# Antibody Fv substitutions against a Sphingobacteriaceae helix-turn-helix protein

The target is a helix-turn-helix protein from Sphingobacteriaceae, possibly a single domain of it. All structures and binding effects described here are computed, and none is measured.

Target sequence: MTNATGLKIKAIAANIRNKREKKNYTQEYLAYKLSISQNAYSKIELGYTKITLERLFQIAEILEVDAVSLINSD

Starting Fv: VH: DVQLQESGPGLVKPSQSLSLTCSVTGYSITSGYKWSWIRQFPGNKLEWMGYIQYDGSTFFNPSLKSRFSITRDTSKNQFFLKLNSVTTEDTATYYCTRISDTYEYMDFWGQGTSVTVSS VL: DIQLTQTTSSLSASLGDRVTISCRASQDVFRIMNWYQQKPDGTVKLLIYYASKLQSGVPSRFTASGSGRDYSLAISNLEQEDIATYFCQQNAFYPFTFGGGTKLEIK

This is the structural model for those sequences.
């Protein structure tokens, strides 16, 4: 993983966290909706786990945002 | 064996700031978990105030976030609560807790410290 | 905020009894519900997480169930050490919220 790619993954994880917190959803609730453990979900938000495009779209759907807004920092 | 211990003043005057310390032993607060403050009012009502994560990021109860902060000193393995402009309605027992990383429950609690806000 | 209602604030029972403590949420919390025990000296410990899962070190005479809005904690074969106040707590939505507590006394 290149430095530029690693920074983008961390930024996406941070965007996911920010959007989730603005919805007042807990990590436990997101994990429930995704059918994964809270620990597994937490690793996504910390940038420790690479996420698939499918997972990113599922997260965007749960958060009711455009998936592009999770990729871009705006 | 993880242990959390609250400390701070037992009496604070209205309009002053309340500052509390949680001292953690048996686990480094930078190694994992979320580190949280909960208060219990007279009459038993429990209120979650917020947490600081092991990476230093914070999240606060949306109803309360404008009046307080949660910070840490990683060299002392401590985290702190500062509540500004207190009133008698802030009289409570304050607990520090650890939030589990598998499910978001509070798996370790301090003994609690009683704080009275009175003139 | 999610309101958790424990309609029984105080409960008296005999040693060896079975008691049940109820908790009703103001909306579905998707089984993301925990139970805590607060002893008279103020110490608190987790008993049950995710509606029905028993925390390590907690006696099996503690059980819990529920879904949707309705949850319960049951204590079988009551012992003197069970004198405490019991709180439900949800963590599906922020802020985390607690029930008002049910105080258990042994007569």
């Amino acid at each position: 993983m290149t430095n530029a790619t690693g920074l983008k993954i961390k930024a996406i994880a941070a965007n996911i966290r920010n959007k989730r917190e603005k919805k007042n959803y807990t990590q436990e609730y997101l994990a429930y909706k995704l059918s994964i453990s809270q620990n597994a979900y937490s690793k996504i938000e910390l940038g420790y786990t690479k996420i698939t495009l499918e997972r990113l779209f599922q997260i965007a759907e749960i958060l009711e945002v455009d998936a592009v807004s999770l990729i871009n920092s705006d | 064996d993880v242990q959390l211990q609250e400390s701070g003043p037992g009496l604070v005057k209205p309009s002053q700031s309340l500052s509390l310390t949680c001292s953690v032993t048996g686990y480094s607060i930078t190694s994992g978990y979320k580190w949280s403050w909960i208060r219990q009012f007279p009459g038993n009502k429990l209120e979650w105030m917020g947490y600081i994560q092991y990476d230093g990021s914070t999240f606060f109860n949306p109803s309360l976030k404008s009046r307080f902060s949660i910070t840490r000193d990683t060299s002392k393995n401590q985290f702190f609560l500062k509540l500004n402009s207190v009133t008698t309605e802030d009289t409570a027992t304050y607990y520090c807790t650890r939030i589990s990383d598998t499910y978001e429950y509070m798996d370790f609690w301090g003994q609690g410290t009683s704080v009275t806000v009175s003139s | 905020d999610i309101q958790l209602t424990q309609t029984t604030s105080s409960l008296s029972a005999s040693l060896g009894d079975r008691v049940t403590i109820s908790c009703r949420a103001s909306q579905d919390v998707f089984r993301i519900m925990n139970w805590y025990q607060q002893k008279p000296d103020g110490t608190v410990k987790l008993l049950i997480y995710y509606a029905s899962k028993l925390q390590s070190g907690v006696p099996s005479r503690f059980t819990a169930s529920g879904s949707g809005r309705d949850y319960s904690l049951a204590i079988s074969n009551l012992e003197q050490e069970d004198i405490a106040t019991y709180f439900c707590q949800q963590n599906a939505f922020y802020p985390f919220t607690f029930g008002g507590g049910t105080k258990l006394e042994i007569k």

The site spans helices and loops, mixing charged residues (Arg17, Glu21, Glu28) with a loop at Asn24–Thr26 and the rings of Tyr29 and Tyr32. Antibody residues are marked heavy or light and numbered sequentially along each chain; unmarked residues are the target's. Each design is built on and compared with the baseline, the best design so far.

## Heavy p.Tyr54Phe and p.Tyr103Lys

Heavy Tyr54 (CDR-H2) packs against Leu46 and Tyr48, and heavy Tyr103 (CDR-H3) against Glu28. Predicted affinity rises, making this the baseline. Heavy Phe54 retains Leu46, while heavy Lys103 lies against Gln38. Phenylalanine plausibly suits a leucine neighbour, but neither substitution is isolated.

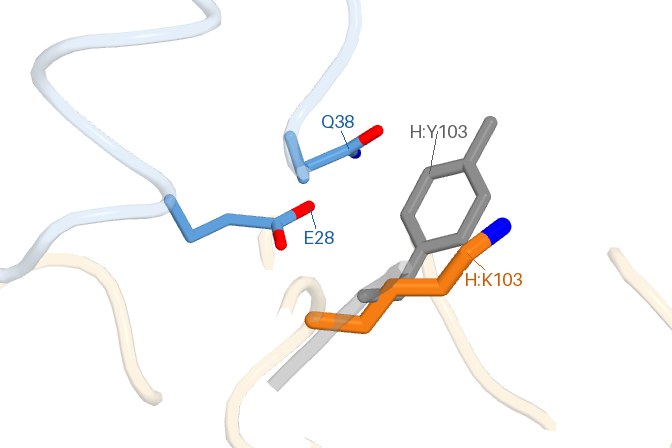
Heavy p.Tyr103Lys near Glu28 and Gln38, with the old side chain gray, the new one orange and target residues blue. Throughout, dashed lines are the polar contacts of just the one model drawn; the description keeps to bonds found in a majority of the models.

## Heavy p.Asp55Gly and light p.Tyr94Arg

Heavy Asp55 forms a salt bridge with Arg17. Light Tyr94 (CDR-L3) covers Asn24, Tyr25 and Thr26 and pairs its backbone with Asn24. Computed binding drops sharply, and no reliable pose emerges. Losing either the charge pair or the ring could explain this.

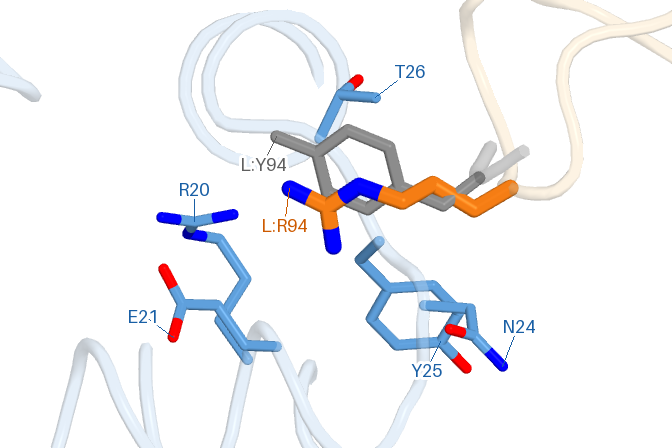
Light p.Tyr94Arg with Arg20, Glu21 and Asn24–Thr26.

## Light p.Tyr94Val and p.Phe96Tyr

Both original rings touch Thr26, with light Tyr94 also covering Asn24 and Tyr25. The design is inferior by the score. Light Val94 keeps the backbone bond but packs only against Thr26, and light Tyr96 hydrogen-bonds to Glu28. The pose shifts and the Arg17 salt bridge disappears, losses that new polar contacts from heavy Lys34 apparently cannot offset.

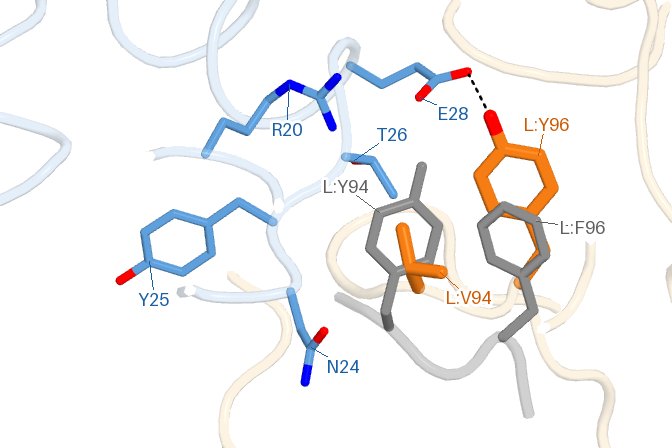
Light p.Tyr94Val and p.Phe96Tyr with Asn24–Thr26 and Glu28.

## Light p.Phe93Ile and p.Tyr94Asp

Light Phe93 rests against Tyr25 and Tyr29, beside the loop contacts of light Tyr94. The pair underperforms badly in silico. The pose is uncertain, perhaps because adjacent aromatic surfaces vanish together.

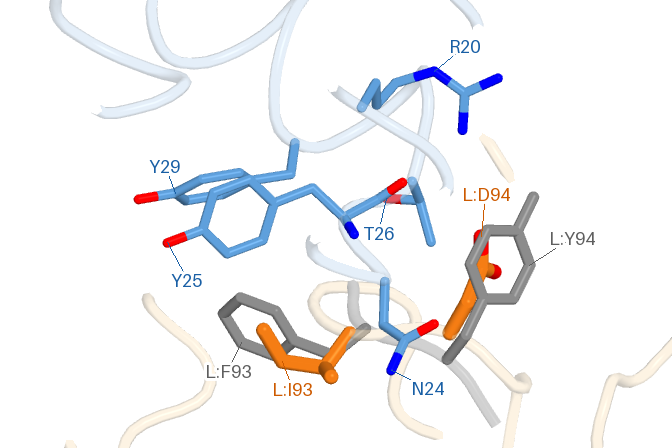
Light p.Phe93Ile and p.Tyr94Asp with Asn24–Thr26 and Tyr29.

## Light p.Phe30Pro

Light Phe30 (CDR-L1) contacts Tyr29 and Tyr32. Computed binding goes up, and proline joins the baseline. It keeps both contacts, so a large aromatic is unnecessary here. Proline stacks well on tyrosine and may stiffen the antibody loop.

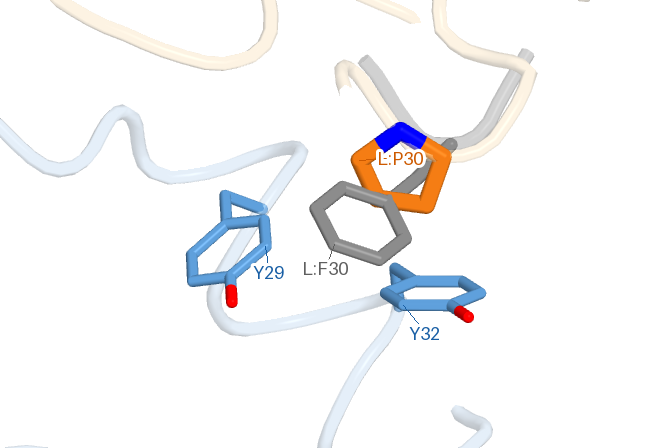
Light p.Phe30Pro beside Tyr29 and Tyr32.

## Heavy p.Gln53Tyr and light p.Phe96Leu

Heavy Gln53 has no persistent target contact, while light Phe96 lies against Thr26. The design is superior by the score, and both substitutions carry forward. Heavy Tyr53 packs against Arg17 and Glu21 and hydrogen-bonds to Arg20 and Glu21, whereas light Leu96 only grazes Thr26. Elsewhere, heavy Ser57 gains a bond to Arg17. The tyrosine's reach is a plausible, though unisolated, cause.

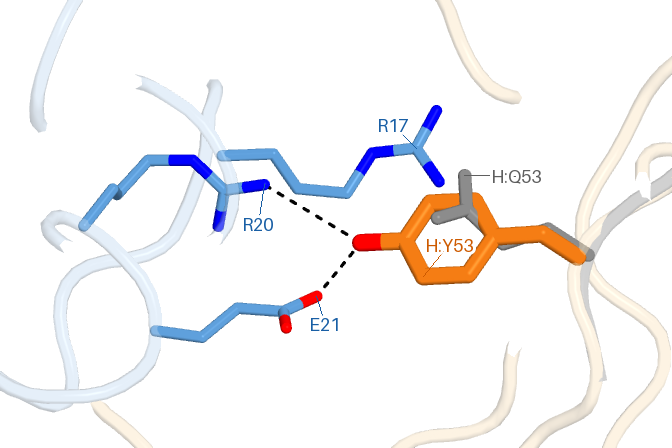
Heavy p.Gln53Tyr with Arg17, Arg20 and Glu21, the old binder overlaid on the new pose.

## Heavy p.Thr102Ser and light p.Ile32Met

Heavy Thr102 touches Asn39 and bonds to Gln38 through its backbone; light Ile32 contacts Glu28 and Tyr29. Predicted affinity is essentially unchanged, so the baseline stays. Heavy Ser102 hydrogen-bonds to Asn39 and light Met32 additionally reaches Tyr32, but losses elsewhere may cancel these gains.

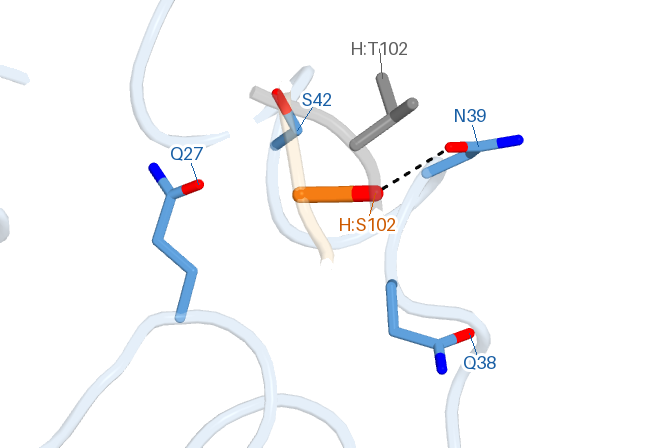
Heavy p.Thr102Ser with Gln27, Gln38, Asn39 and Ser42.

## Heavy p.Thr102Asn and light p.Tyr94Ser

Heavy Thr102 meets Gln38 and Asn39, and light Tyr94 now bonds to Arg20 besides covering the loop. Predicted affinity falls steeply, with no dependable pose. Serine is probably too small to replace the ring, although the asparagine may contribute.

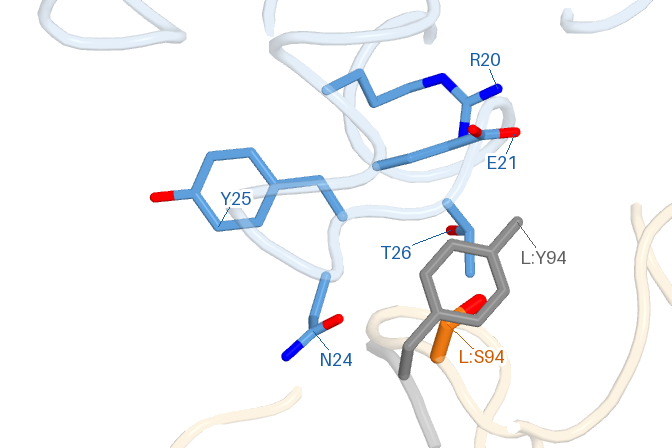
Light p.Tyr94Ser with Arg20, Glu21 and Asn24–Thr26.

## Light p.Ile32Met and p.Tyr94Ile

Light Ile32 sits against Glu28 and Tyr29, and light Tyr94 spans Arg20 and the loop. This design underperforms in silico. Light Met32 again reaches Tyr32. Light Ile94 keeps the backbone bond and touches Glu21, Asn24 and Tyr25, but loses Arg20 and Thr26, suggesting that hydrophobic bulk only partly replaces tyrosine.

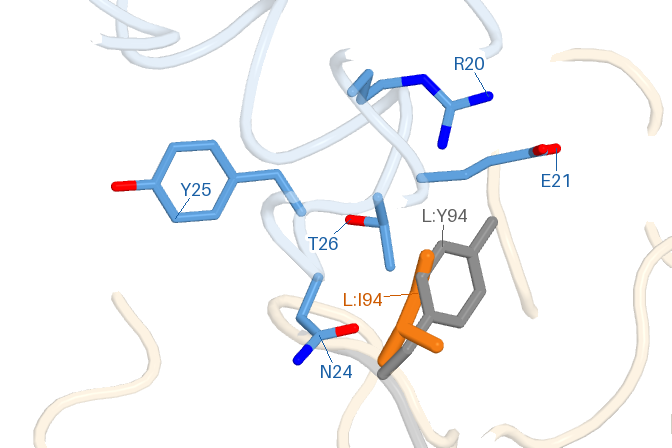
Light p.Tyr94Ile with Arg20, Glu21 and Asn24–Thr26.

## Heavy p.Lys103Tyr and light p.Ile32Met

Heavy Lys103 bonds to Gln38 through its backbone, and light Ile32 contacts Glu28 and Tyr29. Computed binding holds about level, and neither substitution is kept. Heavy Tyr103 returns to Glu28 and light Met32 adds Tyr32. Both positions seem tolerant, unless their effects cancel.

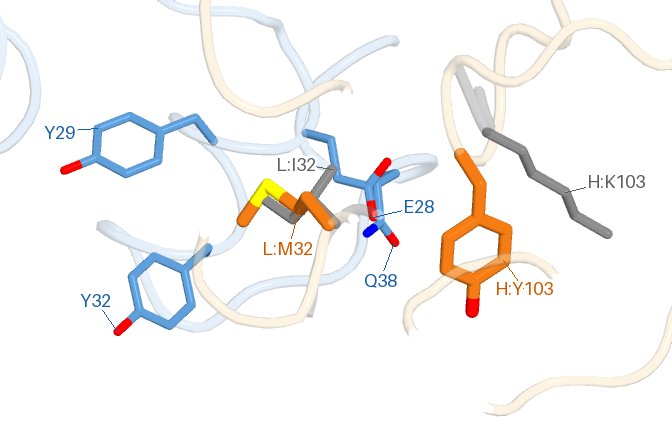
Heavy p.Lys103Tyr and light p.Ile32Met with Glu28, Tyr29, Tyr32 and Gln38.

## Heavy p.Ser57Ala and light p.Ala92Ser

Heavy Ser57 hydrogen-bonds to Arg17, and the light Ala92 backbone to Thr26. The result is markedly inferior by the score. Heavy Ala57, lacking a hydroxyl, merely brushes Arg17. Light Ser92 preserves the backbone bonds, but light Ile32 loses Tyr29. The missing bond or local crowding could be responsible.

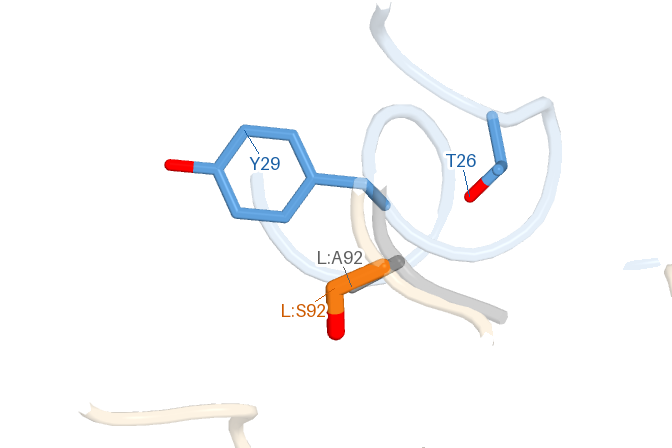
Light p.Ala92Ser beside Thr26 and Tyr29.

## Heavy p.Thr102Ser

Heavy Thr102 contacts Gln38 and Asn39. With this substitution alone, predicted affinity barely moves and the baseline stands. Serine only skims the surface, implying that the threonine's contacts contribute little.

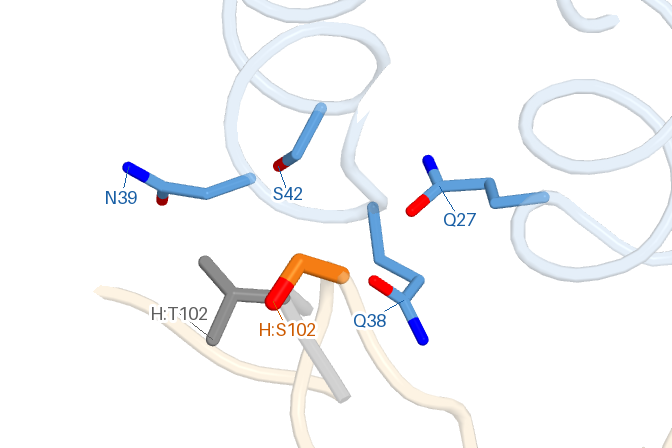
Heavy p.Thr102Ser with Gln27, Gln38, Asn39 and Ser42.

## Heavy p.Phe59His and light p.Phe93Met

Heavy Phe59 lies against Glu21, and light Phe93 against Tyr25 and Tyr29. Computed binding goes down substantially. Heavy His59 retains Glu21, but light Met93 loses Tyr29, and bonds to Arg17 and Arg20 disappear elsewhere. A flexible side chain may bridge the tyrosines poorly, though the histidine could share responsibility.

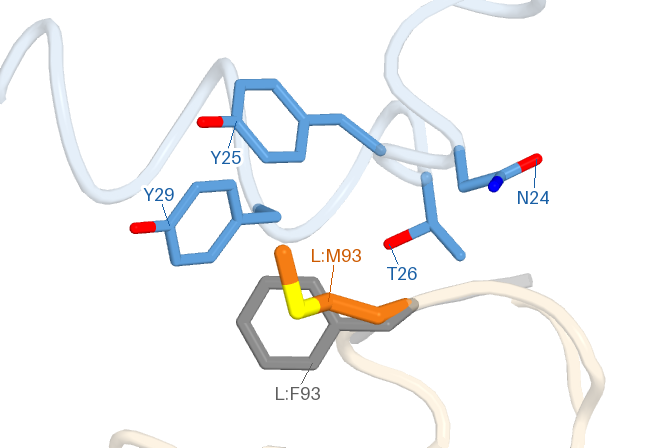
Light p.Phe93Met with Asn24–Thr26 and Tyr29.

## Heavy p.Tyr53His and light p.Pro30Lys

Heavy Tyr53 engages Arg17, Arg20 and Glu21, while light Pro30 meets Tyr29 and Tyr32. The design is far inferior by the score. Heavy His53 reaches only Arg17; light Lys30 keeps both tyrosines. Shorter reach at the former position or lost rigidity at the latter may matter.

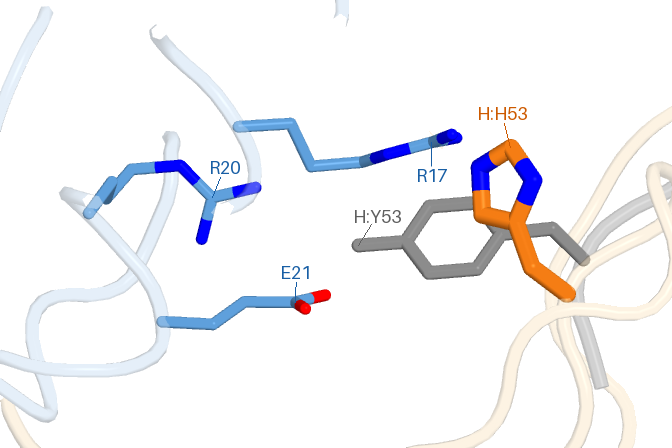
Heavy p.Tyr53His with Arg17, Arg20 and Glu21.

## Light p.Ala92Ile

Light Ala92 holds Thr26 through backbone hydrogen bonds. Predicted affinity falls heavily. Isoleucine preserves these bonds and touches Tyr29, but light Pro30 loses Tyr29 and heavy Tyr53 loses Arg20. The added bulk probably disturbs neighbouring contacts.

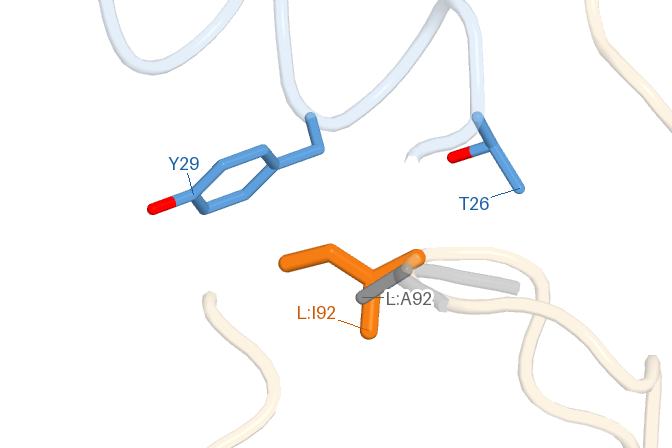
Light p.Ala92Ile beside Thr26 and Tyr29.

## Light p.Ala92Met

An unbranched side chain replaces the same alanine at Thr26. It underperforms greatly in silico. Methionine adds packing against Glu28 and Tyr29, yet heavy Glu104 loses its hold on Gln27. Size, rather than branching alone, appears to be the problem.

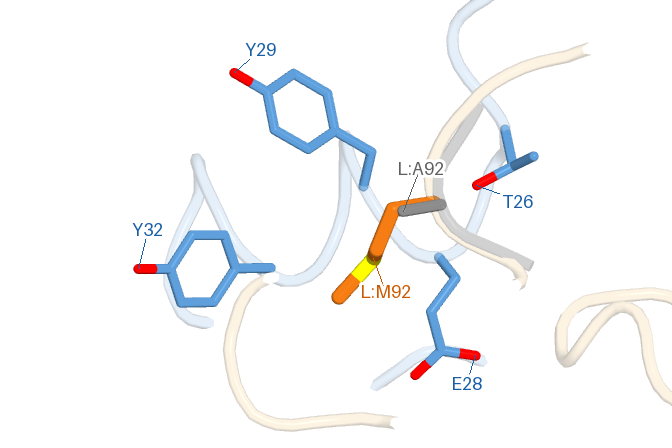
Light p.Ala92Met with Thr26, Glu28, Tyr29 and Tyr32.

## Heavy p.Tyr51Leu and p.Thr102Asp

Heavy Tyr51 scarcely reaches Glu21, and heavy Thr102 contacts Gln38 and Asn39. Computed binding goes up, and the pair enters the baseline. Heavy Leu51 makes no lasting contact, and heavy Asp102 keeps only the backbone bond to Gln38. Heavy Lys34 gains a bond to Gln27, while light Tyr94 loses Arg20. These contacts do not clearly explain the gain.

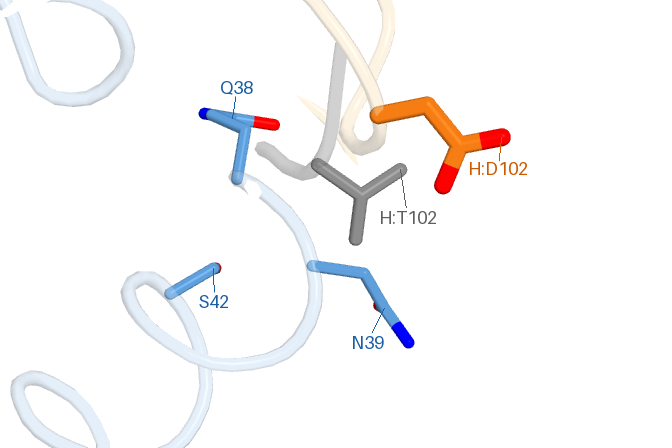
Heavy p.Thr102Asp with Gln38, Asn39 and Ser42.

## Heavy p.Tyr53Asn

Heavy Tyr53 packs against Arg17 and bonds to Arg20 and Glu21. Predicted affinity falls sharply, leaving the baseline in place. Asparagine makes no stable contact, and the heavy Lys34 bond to Gln27 also goes. This isolated substitution supports a need for tyrosine's length and ring.

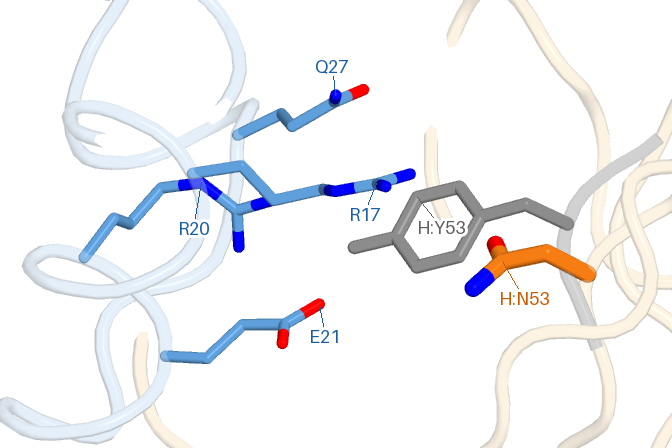
Heavy p.Tyr53Asn with Arg17, Arg20, Glu21 and Gln27.

## The final design

The best design carries heavy p.Tyr51Leu, p.Gln53Tyr, p.Tyr54Phe, p.Thr102Asp and p.Tyr103Lys, with light p.Phe30Pro and p.Phe96Leu. It is far superior to the start by the score, and its interface is predicted with confidence.

Final Fv: VH: DVQLQESGPGLVKPSQSLSLTCSVTGYSITSGYKWSWIRQFPGNKLEWMGLIYFDGSTFFNPSLKSRFSITRDTSKNQFFLKLNSVTTEDTATYYCTRISDDKEYMDFWGQGTSVTVSS VL: DIQLTQTTSSLSASLGDRVTISCRASQDVPRIMNWYQQKPDGTVKLLIYYASKLQSGVPSRFTASGSGRDYSLAISNLEQEDIATYFCQQNAFYPLTFGGGTKLEIK

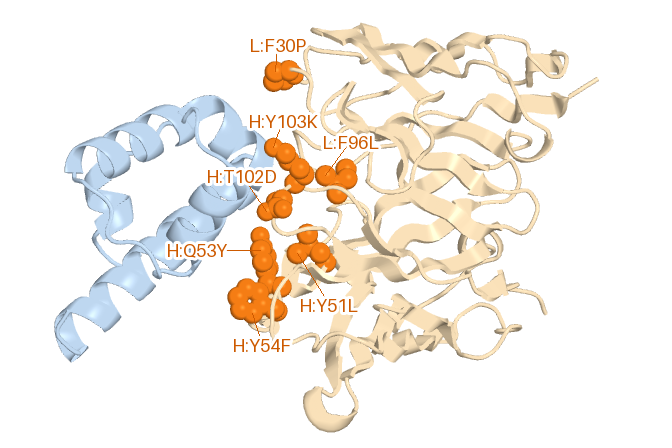
The final complex, with the target pale blue, the binder pale orange and side chains that differ from the start as orange spheres.

## What the target wants from a binder

At the charged helix bearing Arg17, Arg20 and Glu21, the predictions favor tyrosine at heavy 53. Heavy Asp55, Ser57 and Phe59 support it with a salt bridge, a hydroxyl and a ring, although each is replaced only in paired designs.

Along Asn24–Thr26 and Tyr29, they favor backbone pairing by CDR-L3, with a small alanine at light 92 and aromatics at light 93 and 94. Every design replacing either ring fares worse, always alongside another substitution. Compact proline suits light 30, against Tyr29 and Tyr32. Heavy Lys34 and Glu104, never varied, hold Gln27, while heavy 102 and 103 and light 32 appear more permissive.

The predictions argue against enlarging light 92, shortening heavy 53 or removing the rings at light 93 and 94, and extra contacts are no gain when they displace existing ones.